The starting design was a nanobody (VHH) against bacterial small ribosomal subunit protein bS18.

Target: MAQQRKQQRNNTPKKQEKRYCFFKAYDIEDVDYKDIETLRRFLSSNMKIKPRRKTGLSAKYQRKVAKAIKQARIAGLLGFTAK

Starting nanobody: QVQLQESGGGLVQPGGSLRLSCAASGLTISNYLMSWYRQAPGKERELVATTSLGGTMKQYADSVKGRFTISRDNAKNTVSLQMNSLKPEDTAVYYCNLAAFFPDEDDEYWGQGTQVTVSS

This is the structural model for those sequences.
Amino acid sequence: MAQQRKQQRNNTPKKQEKRYCFFKAYDIEDVDYKDIETLRRFLSSNMKIKPRRKTGLSAKYQRKVAKAIKQARIAGLLGFTAK
Amino acid sequence: QVQLQESGGGLVQPGGSLRLSCAASGLTISNYLMSWYRQAPGKERELVATTSLGGTMKQYADSVKGRFTISRDNAKNTVSLQMNSLKPEDTAVYYCNLAAFFPDEDDEYWGQGTQVTVSS
């Protein structure tokens, strides 16, 4: 077994959460608007897009995620409100 | 209690195919990244494939691109790895992994592994 670590979140020094980008970390070039389970992770409980500080996305991917969420809402896959 | 159960491993000749499956219980997989890792004797565990929460965004190790396909079925709480054109260097124990979507969450779960052996 390679060194597998269960990292305790509260004990890890925060990276200030800036510039950490899920898509760059996993080498994913495009955001798929049909992947609603992933897109929901970028929405707050009131269905607003989380600010970059909370998402950890680069400015580029924050814009791509916002576009994908808009497309998903137009396609009827995501709602506009928390109800 | 969370459990991950791998299946589908075995002995296969070079050029053959196997389909690995991982069934999760004790949690709903839709909030987790799902991945397959492998570890050959004397080597470090390496990422083979990962898939997004909805299963449409996928990443593969260069050594398996075009030959392996990861898929997930959130309704059945399973993830699969279709392995085609197998080579002796694919011989390893394959592990199913569920990981938290954001790095500041630290939920991670591993299966016990299933052996894949590619030999004449």

All structures, and all gains, losses and ties, were computed rather than measured. Numbering runs sequentially along each chain, without an antibody scheme.

The nanobody's CDR2 hydrogen-bonded to target Asp32, Asp35 and Thr38, and set its Met57 against target Phe23, Ile28 and Val31. CDR1 reached the target's aromatic Phe22 and Tyr26. CDR3 covered target Tyr20, Phe22, Arg41 and Phe42, with its Glu105 forming a salt bridge to that arginine.

## Mutant 1: A99G, F101L, F102L

In CDR3, Ala99 had no steady contact, Phe101 touched target Phe22, Thr38, Arg41 and Phe42, and Phe102 shared the last two. Shrinking all three was predicted to be beneficial, and this mutant became the parent, the design on which further substitutions were built.

The pose shifted. Leu101 left target Thr38, Leu102 traded target Arg41 for Thr55, and binder Pro103 gained target Lys54, Thr55 and Gly56. Smaller hydrophobic groups may have let the loop settle, though no substitution was tested alone.

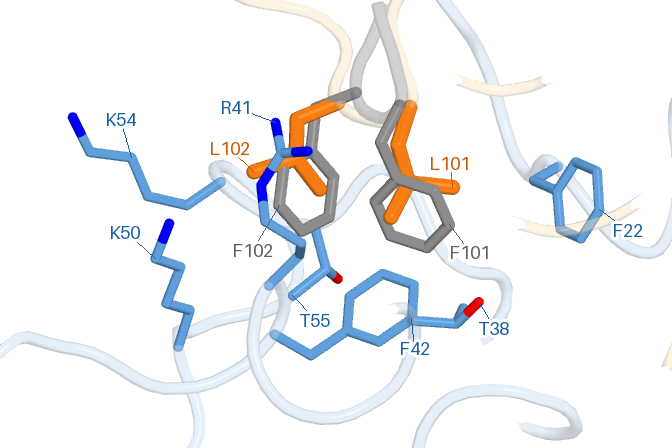
F101L and F102L near target Phe22, Arg41 and Phe42, with the old binder overlaid on the new pose (old side chains gray, new orange, target blue). Throughout, dashed lines are the polar contacts of just the one model drawn; the text goes by what most predictions agree on, which may be fewer bonds.

## Mutant 2: L101K, D106S

Binder Leu101 lay against target Phe22, Arg41 and Phe42, while Asp106 had no steady partner. The pair was predicted to be strongly deleterious.

In a shifted pose, Lys101 only grazed target Tyr20 and Phe22, and Ser106 brushed target Gln7. A positive charge probably suited neither the aromatic patch nor its neighboring arginine.

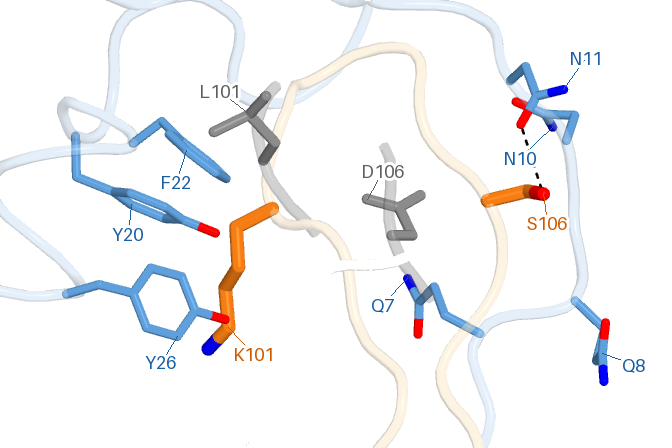
L101K and D106S with target Gln7, Tyr20 and Phe22.

## Mutant 3: L53I, Y109I

CDR2's Leu53 touched target Glu37, Thr38 and Arg41; CDR3's Tyr109 made no lasting contact. Isoleucine at both was predicted to be harmful.

The pose moved, yet Ile53 kept the same partners and Ile109 found none, leaving the loss unexplained.

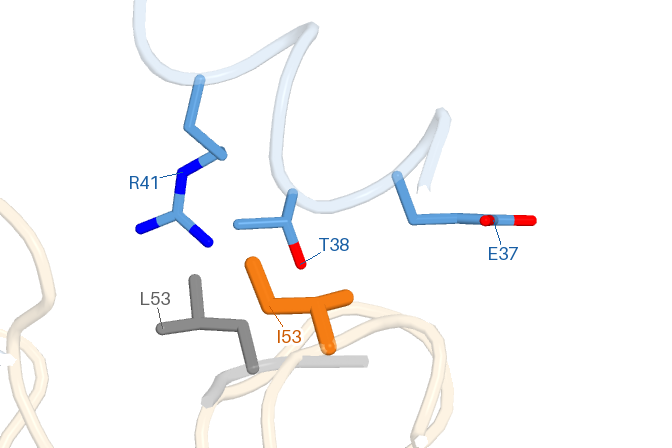
L53I beside target Glu37, Thr38 and Arg41.

## Mutant 4: N31D, L33A

In CDR1, Asn31 made a backbone hydrogen bond to target Arg41, and Leu33 rested on target Phe22. These substitutions were predicted to be helpful and were carried forward.

Both contacts survived. Binder Ala100 gained a backbone hydrogen bond to target Tyr20 and Leu101 regained target Thr38, although Gln59 left target Tyr26. Less bulk at 33 may have made room for CDR3, and aspartate may have suited the nearby target arginines.

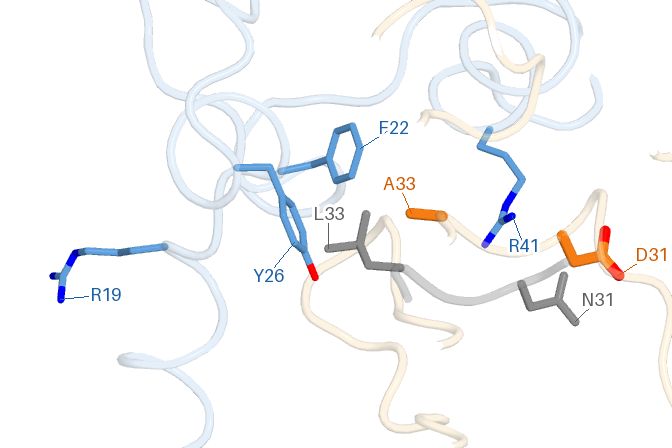
N31D and L33A near target Phe22, Tyr26 and Arg41.

## Mutant 5: G54N, L101I

The parent's Gly54 made a backbone hydrogen bond to target Asp35, and its Leu101 sat among target Phe22, Thr38, Arg41 and Phe42. The prediction was markedly deleterious.

As the pose shifted, Asn54 lost that bond and merely skimmed target Glu37, while Ile101 lost target Thr38. A side chain at 54 may have distorted CDR2, but isoleucine's branching could also have contributed.

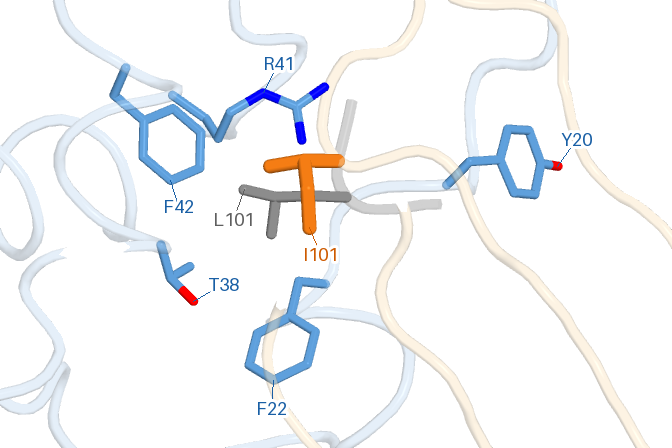
L101I among target Phe22, Thr38, Arg41 and Phe42.

## Mutant 6: S35L, L101N

Binder Ser35 lightly touched target Tyr26, and Leu101 occupied the target's Phe22–Phe42 patch. Replacing them was predicted to be very harmful.

Leu35 made no steady contact, Asn101 had only glancing ones, and the shifted binder lost backbone bonds to target Tyr20 and Arg41. A polar amide was probably a poor replacement for a hydrophobic anchor.

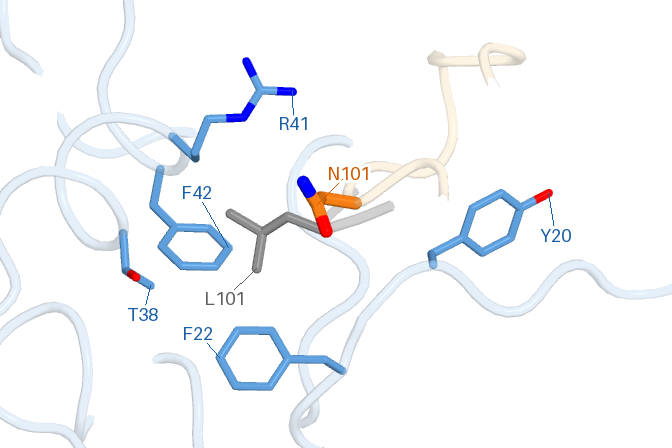
L101N with target Tyr20, Phe22 and Phe42.

## Mutant 7: A33V, L53P

Binder Ala33 touched target Phe22, while Leu53 met target Glu37, Thr38 and Arg41. Predicted to be beneficial, this mutant became the parent.

Val33 reached both target Phe22 and Tyr26. Pro53 gave up target Arg41 and a backbone bond to Thr38, but binder Asp31 now leaned on that arginine and Gly54 bonded to that threonine. Binder Ser52 also gained target Phe22. Valine plausibly filled space without crowding, while proline may have steadied the CDR2 turn.

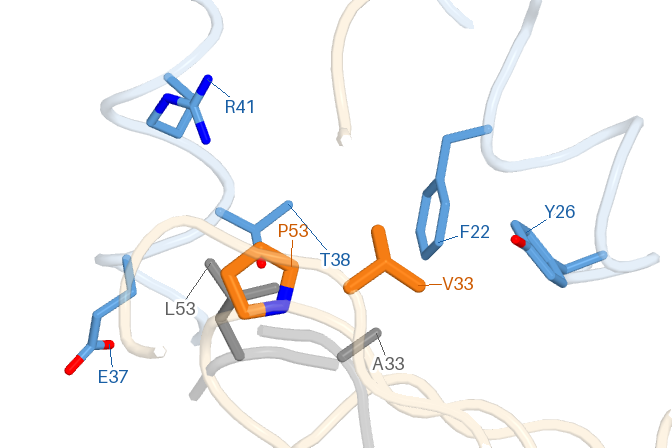
A33V and L53P near target Phe22, Tyr26, Glu37 and Thr38.

## Mutant 8: S35N, G54V

Binder Ser35 brushed target Tyr26, and Gly54 made backbone bonds to target Asp35 and Thr38. The substitutions were predicted to be highly deleterious.

Asn35 gained a hydrogen bond to target Tyr26, but Val54 lost its backbone bonds and lay against target Asp35 and Glu37 instead. As with G54N, this suggested that the turn needed glycine.

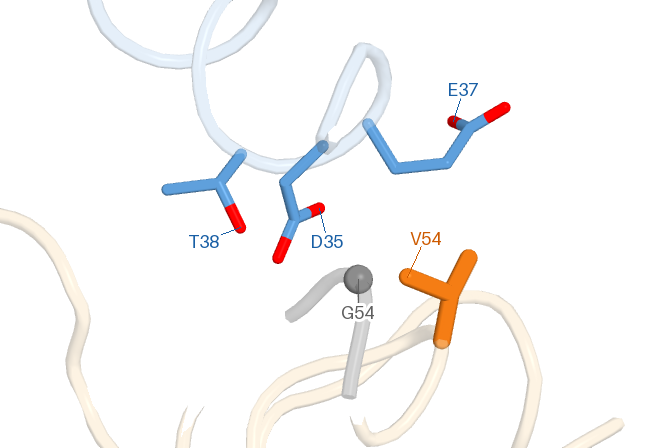
G54V beside target Asp35, Glu37 and Thr38.

## Mutant 9: S52K, L101D

Binder Ser52 hydrogen-bonded to target Asp35 and touched Phe22, part of the patch under binder Leu101. This pair was predicted to be severely harmful.

The mutant could not be placed reliably. Lysine may have crowded CDR2, and burying aspartate against aromatic rings would be costly.

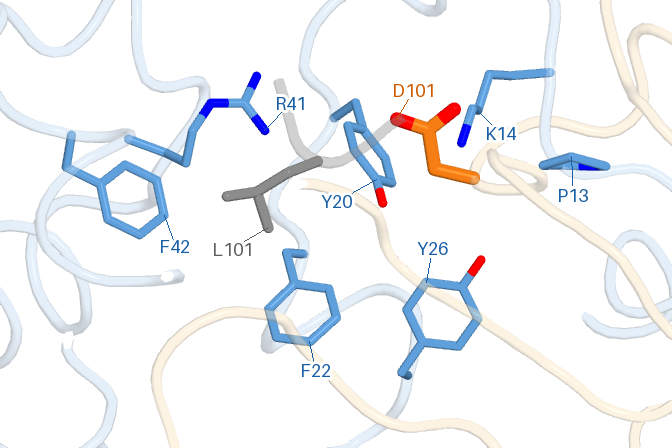
L101D overlaid on the parent's pose, near target Phe22, Arg41 and Phe42.

## Mutant 10: P53E, G55H

In CDR2, Pro53 rested against target Glu37 and Thr38, and Gly55 just reached target Asp35. A strongly deleterious effect was predicted.

No trustworthy pose emerged. Glutamate may have been repelled by this acidic stretch, and either substitution could have reshaped the turn.

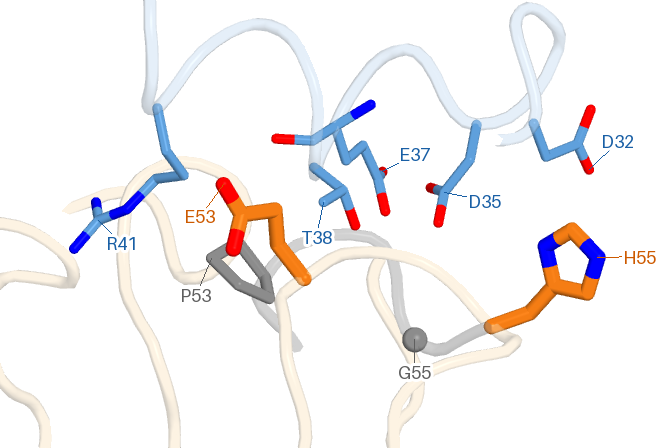
P53E and G55H with target Asp32, Asp35 and Glu37.

## Mutant 11: S52A, L102F, D104F

Binder Ser52 bonded to target Asp35, Leu102 touched target Phe42, and Asp104 grazed target Lys54. Together, the substitutions were predicted to be harmful.

Phe102 added target Arg41 and Thr55, while Phe104 scarcely reached target Arg53. Ala52 lost the hydrogen bond, and binder Leu101 slipped off target Thr38. Those losses perhaps outweighed the broader aromatic contact.

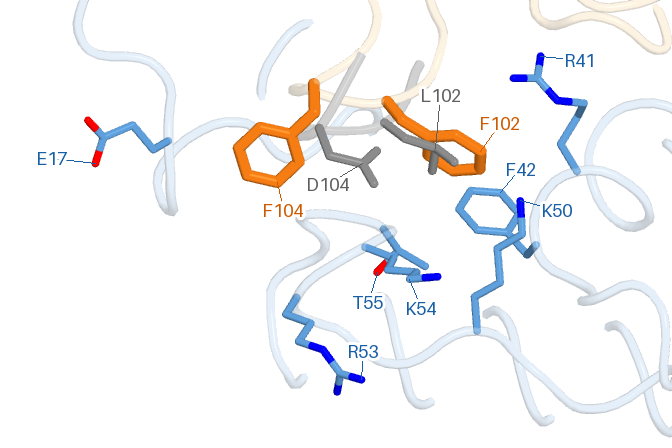
L102F and D104F near target Arg41, Phe42, Arg53 and Thr55.

## Mutant 12: S52I, T56L, P103K

Binder Ser52 and Thr56 hydrogen-bonded to target Asp35, the latter also to Asp32. Binder Pro103 nestled against target Tyr20 and Lys54 through Gly56. The mutant was predicted to be very deleterious.

Its placement was uncertain. Removing hydroxyls from the aspartates and bringing lysine near target Lys54 were both plausible causes.

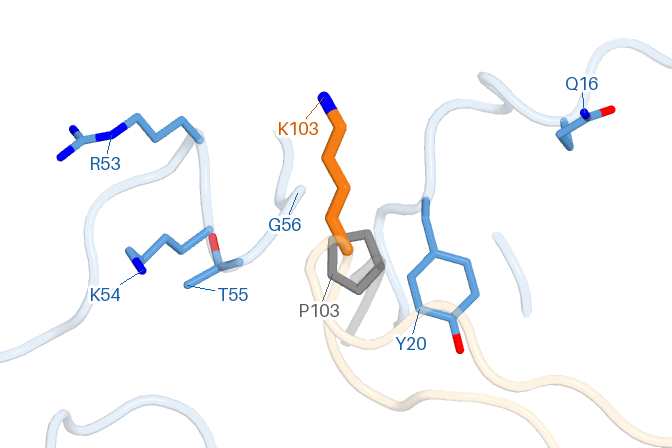
P103K with target Tyr20, Lys54, Thr55 and Gly56.

## Mutant 13: S30G, D31Q

Binder Ser30 skimmed target Glu37. In this parent, Asp31 formed a salt bridge with target Arg40 besides contacting Arg41. The change was predicted to be neutral, and the parent was retained.

Gly30 still skimmed the glutamate, and Gln31 kept the packing and backbone bond with target Arg41. The lost salt bridge therefore seemed dispensable.

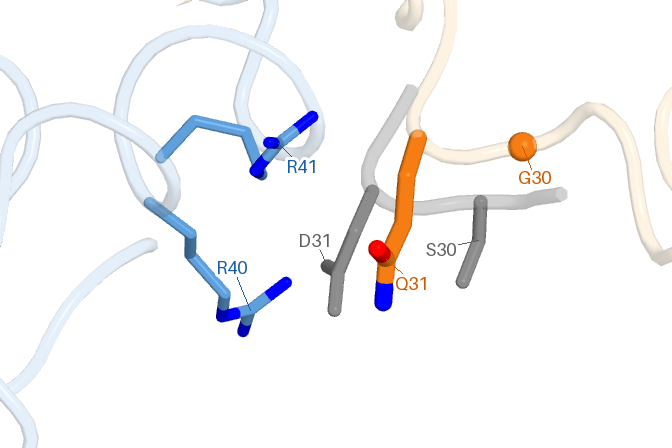
S30G and D31Q beside target Arg40 and Arg41.

## Mutant 14: V33L, K58T

Binder Val33 contacted target Phe22 and Tyr26, while Lys58 faintly touched target Ile28. These substitutions were predicted to be strongly harmful.

Leu33 kept both rings and Thr58 had no steady partner, but binder Ser52, Ala100 and Leu101 lost contacts with target Phe22, Tyr20 and Thr38, respectively. The last two had appeared in mutant 4, suggesting that leucine at 33 displaced neighboring loops.

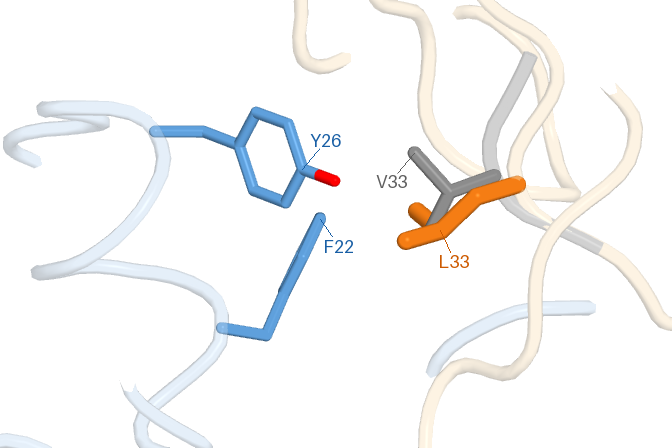
V33L against target Phe22 and Tyr26.

## Mutant 15: V33E, T56G

The parent's Val33 met the same aromatic pair, and its Thr56 bonded to target Asp32 and Asp35. The predicted effect was sharply deleterious.

Glu33 lost target Tyr26, and Gly56 kept only a backbone bond to target Asp35. Charge beside the rings, the missing hydroxyl, or both were probably responsible.

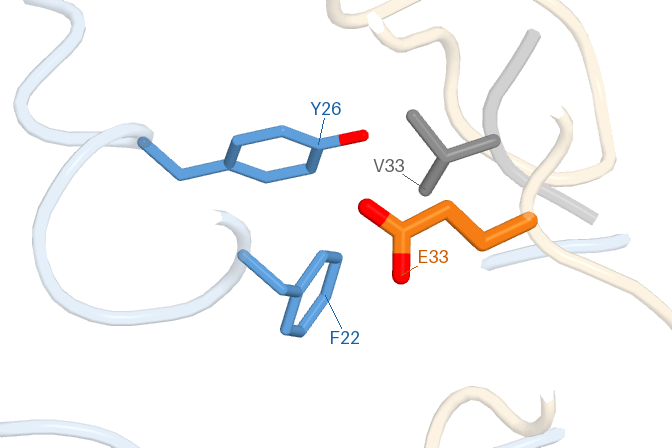
V33E near target Phe22 and Tyr26.

## Mutant 16: V33L, T50V, P53R

Binder Val33 and Thr50 both touched target Tyr26, and Pro53 lay on target Glu37 and Thr38. The combination was predicted to be very harmful.

Without a dependable pose, contacts offered no explanation, though crowding at 33 and a loosened CDR2 turn were possible.

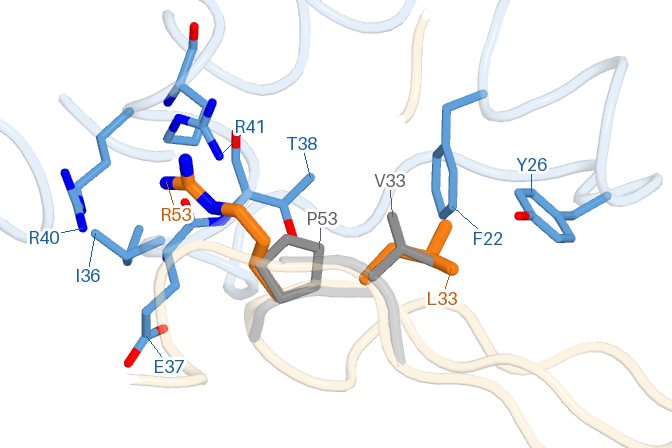
P53R and V33L overlaid on the parent's pose, near target Phe22, Tyr26, Glu37 and Thr38.

## What the target wanted

Mutant 7 was the best design, predicted to be far better than the start. It carried N31D, L33V, L53P, A99G, F101L and F102L.

Final nanobody: QVQLQESGGGLVQPGGSLRLSCAASGLTISDYVMSWYRQAPGKERELVATTSPGGTMKQYADSVKGRFTISRDNAKNTVSLQMNSLKPEDTAVYYCNLGALLPDEDDEYWGQGTQVTVSS

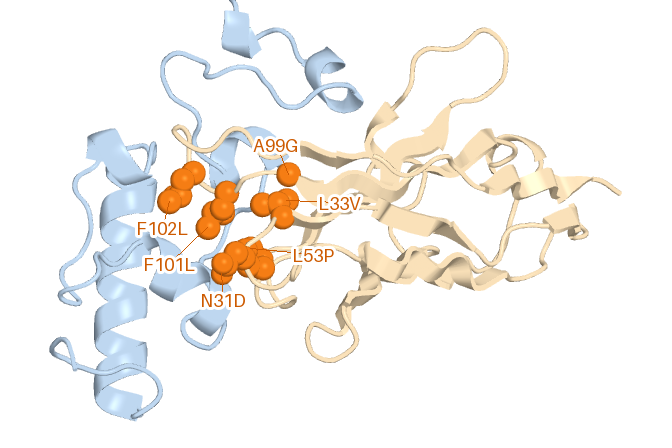
The final complex, with the target pale blue, the binder pale orange and side chains differing from the start as orange spheres.

The predictions favored moderately sized hydrophobic side chains on the target's aromatics: binder Leu101 against Phe22 and Phe42, Leu102 beside it, and Val33 against Phe22 and Tyr26. Along the target's acidic stretch, they favored a compact CDR2 with Pro53, Gly54 and hydroxyls at 52 and 56. Binder Pro103 covered the target loop around Thr55, while position 31 accepted aspartate or glutamine. Binder Met57 and Glu105 also held interface contacts but were never varied.

The predictions disfavored mutants with polar or charged residues at 101, leucine or glutamate at 33, side chains at 54, charges at 53 or 103, or missing CDR2 hydroxyls. Because substitutions always came in groups, these preferences remained inferences, firmest where several mutants agreed.